# Tuning an antibody Fv against an archaeal RNA-binding protein

Target, an RNA-binding protein from a Candidatus Bathyarchaeota archaeon: MRKTDRKSRGDLPTVRIGKRGITPSLIKEILKNLKKTGIVKVRILKTGFKDHTAEEIAMNIAEATDSNVTKMIGHTFTLRKAKR

Starting Fv: VH: EVQLQQSGAELVRPGALVKLSCKASGFTLTDRDMHWVKQRPEQGLEWIGWIDPDDDLSIYDPRFRGKASITADTSSNTAYLQLSSLTSEDAAVYYCATDSQDDPWVLEYWGQGTTLTVSA VL: DIQMTQSPSSLFASLGGKVTITCKASQDVMGKLAWFQHKPGKGPRLLIHYASTLQPGIPSRFSGSGSGRDYSFSISNLEPEDIATYYCLQAFPSPTFGGGTKLEIK

Structure prediction before any mutation:
């Protein structure tokens, strides 16, 4: 039994960035997940990049949500609520 | 019809704490986000943070974390900005503003401002 | 960290003339940019949102344009009531004001 199988079951809430990009509703959805669980996974769909890199999107959202990027793999990053 | 009425001018001492108010009329506070903005003499406008009273979410510009606390009282339809450990750098005019329901983060309506003076 | 560079910091212009103010963002803000007029003793007034959309009740001599990182704001046919400080505001992903432009009329 592999530890990765347990993680791959999607225990982390996931928010997707699509065609509309970064919006107030997206930021609020991320904030709700951070408030509830302290951690959220964000996936950037192809249309969600606009003229930004995945790194820029992650850093911009982390600042906007007062969180830290703790993991980044491809077009997916993980945010953890910053300590007060 | 939408109006934001802010509390009157404050004169406070360094190190003190102050709580500024912004009463909304023409809409229910839980329907929109409330923003706070600082304007110092010789300085421009600085965004402090916002609150979504419906979902109890708030976010601050990093420069104001630990300085500012934004809250809302939905029963009185009033938002608050609390400033702690006051210094001369906090002397400014403070505005509340709300966004548009149709176009969030467009600061459509503003209060008249509250002047904060910090004197020894 | 999105930075807004607003230029110029001050302007002197003649009645009936035209002025143009620019804001440059450190990253693409995707048109999420507004322009405000601020007069002493009053709250800021929203003139233009989403780069080019004029607010109801704002005269058509005010205009905005731009995309990506580069935005412009113009006032044509200047009137005495236009003496104010003007600010851009971007909302992506957290709001940031430009440094402001003081407009004076000689």
């Amino acid at each position: 039994m592999r530890k990765t199988d347990r993680k791959s079951r999607g225990d982390l809430p996931t928010v997707r960035i699509g065609k509309r990009g970064i919006t107030p509703s997206l930021i609020k959805e991320i904030l709700k997940n951070l408030k509830k669980t302290g951690i959220v996974k964000v996936r950037i769909l192809k249309t969600g990049f606009k003229d930004h890199t995945a790194e820029e999107i992650a850093m911009n959202i982390a600042e906007a949500t007062d969180s830290n990027v703790t993991k980044m793999i491809g077009h997916t990053f993980t945010l953890r609520k910053a300590k007060r | 019809e939408v109006q934001l009425q802010q509390s009157g001018a404050e004169l406070v001492r360094p190190g003190a704490l102050v709580k500024l108010s912004c009463k909304a009329s023409g809409f229910t506070l839980t329907d929109r986000d409330m923003h706070w903005v600082k304007q110092r003499p010789e300085q421009g406008l600085e965004w402090i943070g916002w609150i979504d009273p419906d979902d109890d979410l708030s976010i601050y510009d990093p420069r104001f974390r630990g300085k500012a606390s934004i809250t809302a009282d939905t029963s009185s339809n009033t938002a608050y900005l609390q400033l702690s450990s006051l210094t001369s750098e906090d002397a400014a005019v403070y505005y509340c503003a709300t966004d548009s329901q149709d176009d969030p983060w467009v600061l459509e309506y503003w209060g008249q401002g509250t002047t904060l003076t910090v004197s020894a | 960290d999105i930075q807004m560079t607003q230029s110029p910091s001050s302007l002197f212009a003649s009645l009936g003339g035209k002025v143009t103010i620019t804001c440059k963002a450190s990253q693409d803000v995707m048109g999420k940019l507004a322009w405000f007029q601020h007069k002493p003793g009053k709250g800021p007034r929203l003139l233009i949102h989403y780069a080019s959309t004029l607010q109801p009740g704002i005269p058509s001599r005010f205009s905005g344009s731009g995309s990506g990182r580069d935005y412009s704001f113009s006032i044509s046919n200047l009137e005495p009531e236009d003496i104010a400080t003007y600010y851009c505001l971007q909302a992506f992903p957290s709001p940031t004001f430009g440094g402001g432009t003081k407009l004076e009329i000689k």

All structures and binding effects here are computed, not measured. Binder residues are marked HC (heavy chain) or LC (light chain), and unmarked residues belong to the target. Numbering runs sequentially along each chain, without an antibody scheme.

The site is largely helical. Lys28, Lys32 and Lys35 face heavy-chain aspartates, while Ile22, Pro24, Ile27, Leu31 and Ala64 offer nonpolar surface. The light chain also reaches Asn60 and the loop around His52.

## HC D56G, HC I59L and LC F92H

In the starting design, HC Asp56 forms a salt bridge and a backbone hydrogen bond with Lys35. HC Ile59 rests against Leu31, Ala64 and Thr65, and LC Phe92 against Ile22 and His52.

Together, the replacements are expected to hurt and are dropped. The glycine loses Lys35, the leucine loses Leu31, and the histidine trades packing for a hydrogen bond to His52. Lost charge pairing and lost nonpolar contact could both contribute.

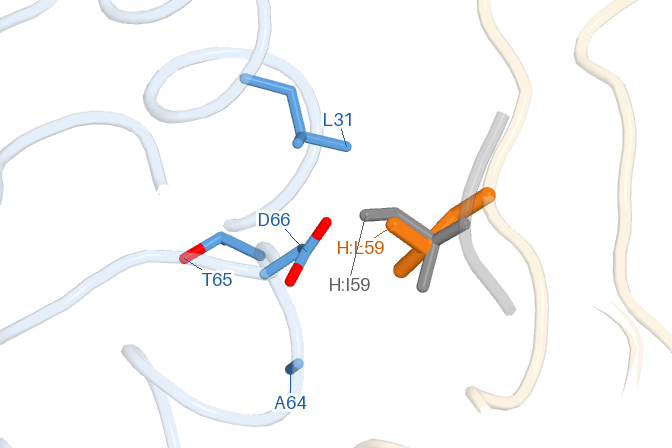
HC I59L beside Leu31, Ala64 and Thr65, with the old side chain gray, the new one orange and target residues blue. Only one of the repeated predictions is pictured each time, with dashes for its possible hydrogen bonds; the text follows the consensus of the predictions, so the two can differ.

## LC P93I

LC Pro93, in CDR-L3, lies against Asn60 and Ala64. With isoleucine here, the Fv is more likely to bind, by the model, and becomes the incumbent, the best design so far. The new side chain keeps those neighbours and adds Ile22 and Ile61, probably covering hydrophobic surface beyond proline's reach.

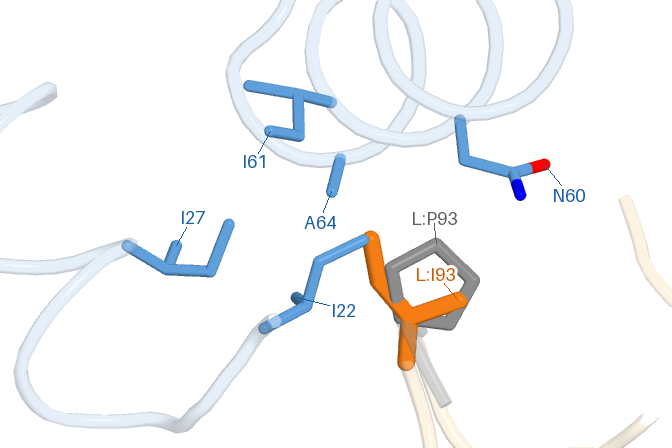
LC P93I among Ile22, Asn60, Ile61 and Ala64.

## HC P104D

HC Pro104, in CDR-H3, sits against Pro24. The replacement is expected to help and is carried forward.

The aspartate only grazes Pro24, and LC Ile93 loses Ile61. However, neighbouring HC Asp103 gains hydrogen bonds to Thr23 and Ser25, including the latter's backbone. Removing proline may let the loop settle against the start of this helix.

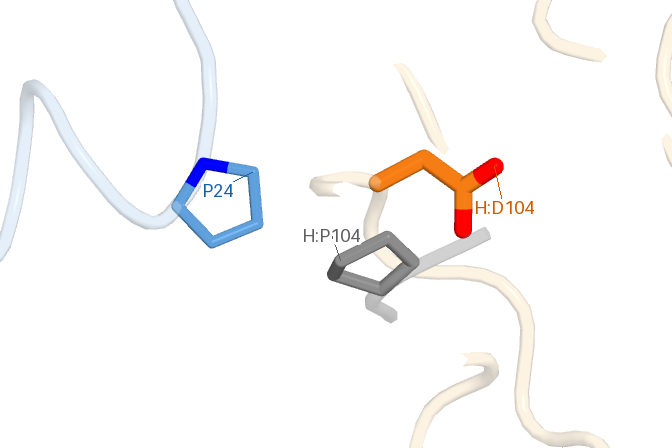
HC P104D next to Pro24.

## HC W50A

HC Trp50, in CDR-H2, covers Lys28 and Leu31. Cutting it to alanine is expected to hurt greatly, so the incumbent stays. The mutant cannot be placed reliably on the target. Plausibly, the broad indole ring anchors the Fv on the leucine and the lysine's hydrocarbon stem.

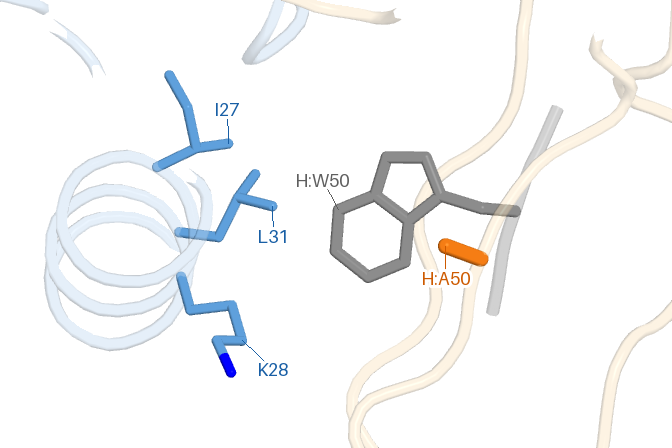
HC W50A with Ile27, Lys28 and Leu31.

## HC Q101A

HC Gln101, in CDR-H3, has no lasting contact with the target. Alanine leaves predicted binding essentially unchanged and is not adopted. It finds no partner either, which suggests that this side chain contributes little.

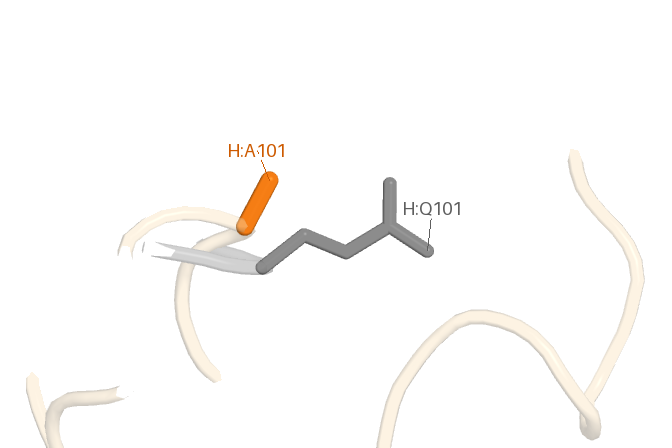
HC Q101A, with no target residue near enough to draw.

## HC D103L, LC D28T and LC K32W

HC Asp103 hydrogen-bonds to Thr23 and Ser25. In CDR-L1, LC Asp28 touches His52 and the like-charged Asp51, with a backbone hydrogen bond to His52. LC Lys32 bonds to the backbone of Ile22.

By the model, this mutant is far less likely to bind, and it is discarded. No dependable complex emerges. Bulky nonpolar groups may disrupt the hydrogen bonding, but no single replacement can be blamed.

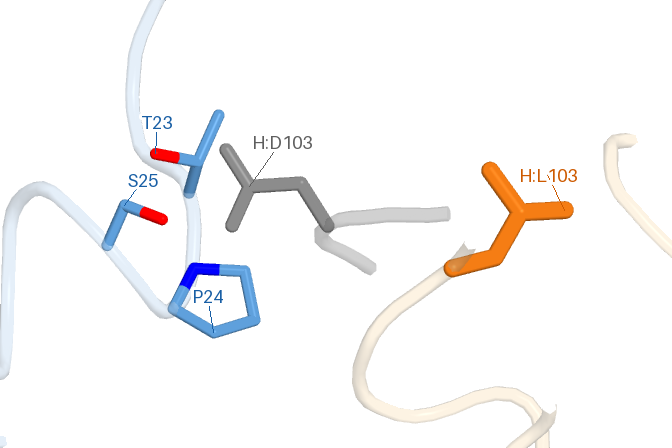
HC D103L, overlaid on the earlier design's pose, near Thr23, Pro24 and Ser25.

## HC D54K, LC M30S and LC F92W

HC Asp54, in CDR-H2, has no regular target partner. LC Met30 leans on Lys50 and His52, and LC Phe92 on Ile22 and His52. The combination is expected to help, making this mutant the incumbent.

The tryptophan keeps phenylalanine's contacts and extends to Asn60, while LC Ile93 regains Ile61. The serine only brushes Lys50 and His52, and the lysine engages nothing steadily. Extra packing is a possible reason, but this mutant alone cannot separate the replacements.

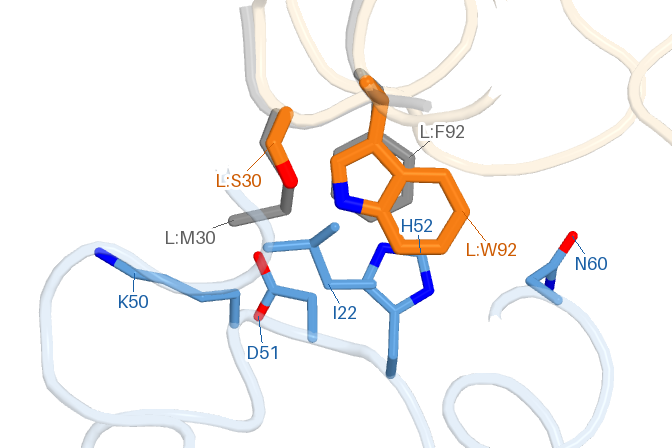
LC F92W and LC M30S around Ile22, Lys50, His52 and Asn60.

## HC D55W

HC Asp55, in CDR-H2, lies along Lys32 and forms a salt bridge with it. Tryptophan is expected to make little difference, so aspartate stays. The ring still rests on Lys32, and its packing may offset the lost charge pair.

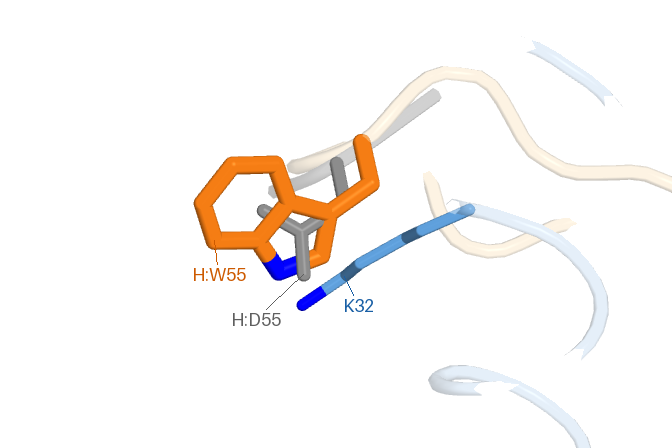
HC D55W beside Lys32.

## LC W92F

LC Trp92 contacts Ile22, His52 and Asn60. Restoring phenylalanine leaves the Fv about as likely to bind, by the model, and the incumbent keeps tryptophan.

The Asn60 contact disappears, while HC Ile59 picks up Thr65 and HC Trp105 picks up Thr23. Either ring apparently suffices. The earlier gain may therefore owe more to HC D54K or LC M30S, though their contacts do not explain it.

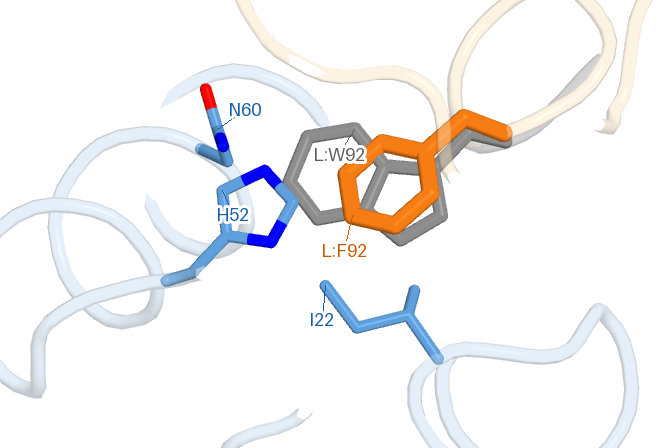
LC W92F with Ile22, His52 and Asn60.

## HC D55Y, HC D103W and LC W92N

HC Asp55 pairs with Lys32. HC Asp103 bonds to Thr23 and Ser25 and by now also forms a salt bridge with Arg20. LC Trp92 spans Ile22, His52 and Asn60. Replacing them together is expected to hurt badly, and the incumbent stands.

The tyrosine stays against Lys32 and adds a backbone hydrogen bond to Lys35. But HC Trp103 disengages, LC Asn92 merely skims Ile22, and LC Ile93 loses Ile61 and Ala64. Weakening both CDR3 loops at once is a likely cause.

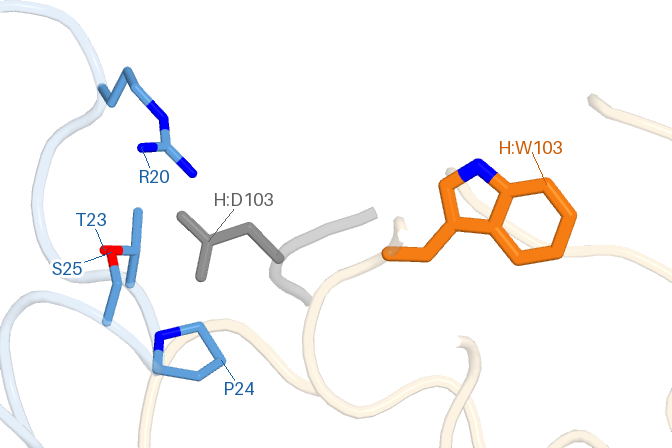
HC D103W near Arg20, Thr23 and Ser25.

## HC W105I, LC S30Q and LC I93D

HC Trp105, in CDR-H3, covers Pro24 and Ile27. LC Ser30 hardly reaches Lys50 and His52, while LC Ile93 nestles among Ile22, Asn60, Ile61 and Ala64.

The model makes binding much less likely, and none of the replacements is kept. The mutant's placement is too uncertain to read contacts from. Burying a carboxylate among nonpolar residues could be costly, as could losing the indole.

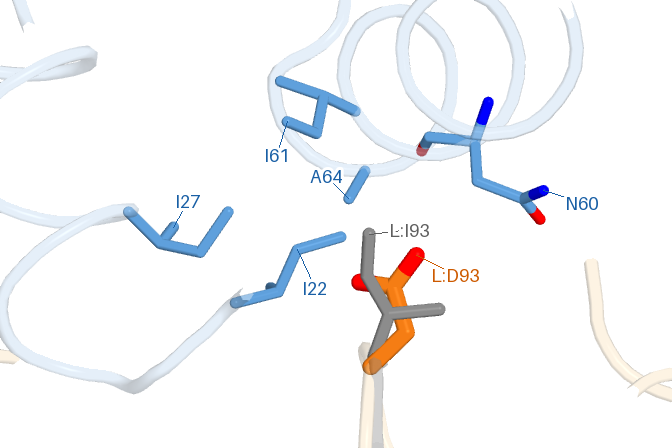
LC I93D, superimposed on the earlier design's pose, among Ile22, Asn60, Ile61 and Ala64.

## LC Q27S

LC Gln27, in CDR-L1, hydrogen-bonds to Asn60. Serine is expected neither to help nor to hurt, and glutamine remains. The shorter side chain loses the bond, which may be worth little because water can substitute for it.

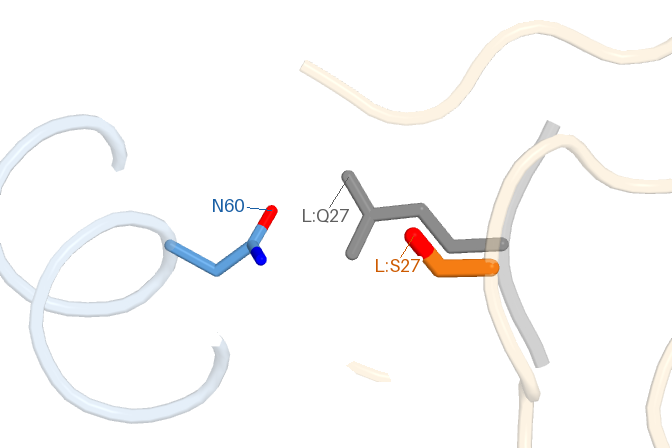
LC Q27S beside Asn60.

## HC D99S, HC D103S and LC W92F

HC Asp99, in CDR-H3, makes no persistent target contact. HC Asp103 engages Arg20, Thr23 and Ser25, and LC Trp92 meets Ile22, His52 and Asn60. Predicted binding comes out about level, leaving the incumbent in place.

HC Ser99 stays unengaged, HC Ser103 only grazes Thr23 and Pro24, and LC Phe92 retains Ile22 and His52. The polar network of HC Asp103 thus seems dispensable in this setting, which cautions against crediting it alone for the effect of HC P104D.

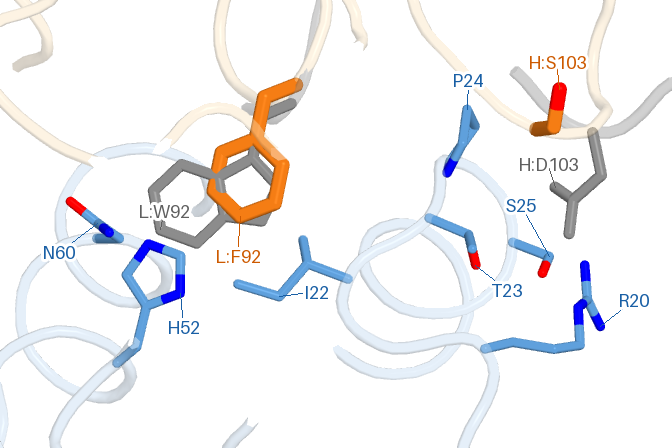
HC D103S and LC W92F with Arg20, Ile22, Thr23, Ser25 and His52.

## LC I93W

LC Ile93 fits between Ile22, Asn60, Ile61 and Ala64. The tryptophan mutant is less likely to bind, by the model, and is set aside.

The ring keeps Ile22 and Asn60 but loses Ile61 and Ala64. Other light-chain contacts with His52, Asn60 and Glu63 lapse, although the heavy chain gains some elsewhere. The indole is probably too bulky here and shifts the Fv.

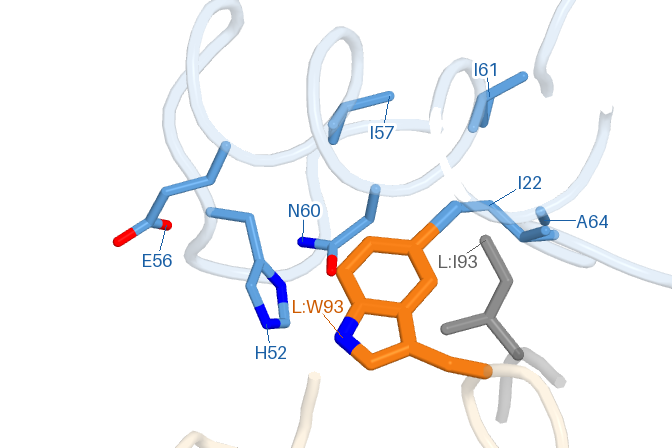
LC I93W amid Ile22, Asn60, Ile61 and Ala64.

## HC D33S

HC Asp33, in CDR-H1, forms a salt bridge with Lys28. No clear change in binding is expected from serine, and it is not retained. It scarcely reaches Lys28, but HC Asp52, the lysine's other partner in the incumbent, may suffice.

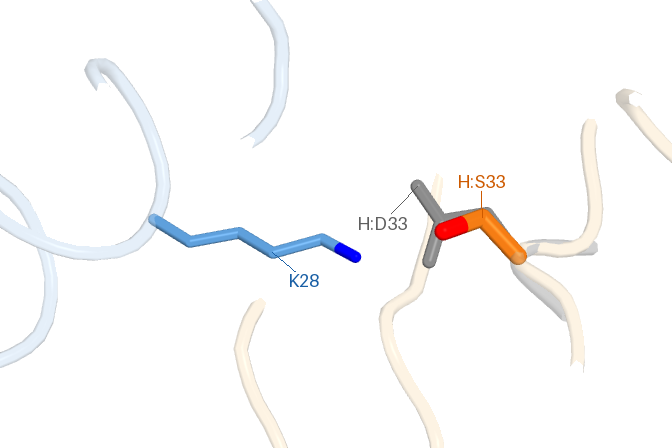
HC D33S next to Lys28.

## The final design

The best design overall is: VH: EVQLQQSGAELVRPGALVKLSCKASGFTLTDRDMHWVKQRPEQGLEWIGWIDPKDDLSIYDPRFRGKASITADTSSNTAYLQLSSLTSEDAAVYYCATDSQDDDWVLEYWGQGTTLTVSA VL: DIQMTQSPSSLFASLGGKVTITCKASQDVSGKLAWFQHKPGKGPRLLIHYASTLQPGIPSRFSGSGSGRDYSFSISNLEPEDIATYYCLQAWISPTFGGGTKLEIK

It carries HC D54K, HC P104D, LC M30S, LC F92W and LC P93I. By the model, it is far more likely to bind than the starting Fv, and its interface is predicted with confidence.

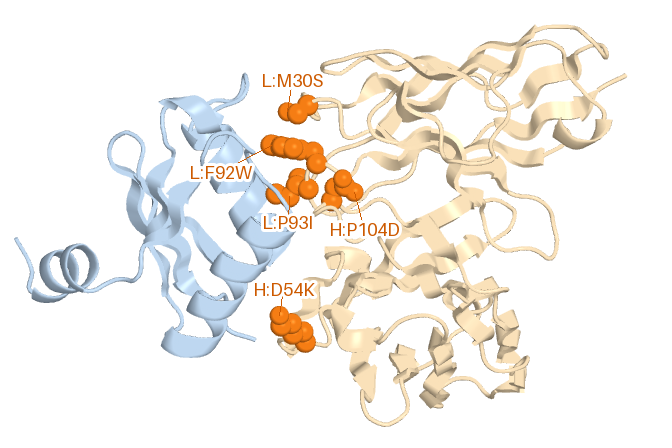
The final complex, with the target pale blue, the binder pale orange and side chains that differ from the start as orange spheres.

## What this target wants

The predictions favor well-fitted nonpolar contacts. The clearest cases are tryptophan at HC 50, over Lys28 and Leu31, and isoleucine at LC 93, between Ile22, Ile61 and Ala64. LC 92 accepts phenylalanine or tryptophan against Ile22 and His52. HC Ile59 and HC Trp105 extend this surface, though their importance is inferred only from combined replacements.

In CDR-H3, aspartate is favored over proline at HC 104, perhaps through loop shape. Heavy-chain aspartates complement the target's lysines, yet the salt bridge from either HC 33 or HC 55 can go at little predicted cost, as can the hydrogen bond from LC 27.

The predictions argue against shrinking HC 50 to alanine or enlarging LC 93 to tryptophan. More tentatively, they disfavor charge at LC 93, smaller polar residues at LC 92 and bulky hydrophobic ones at HC 103.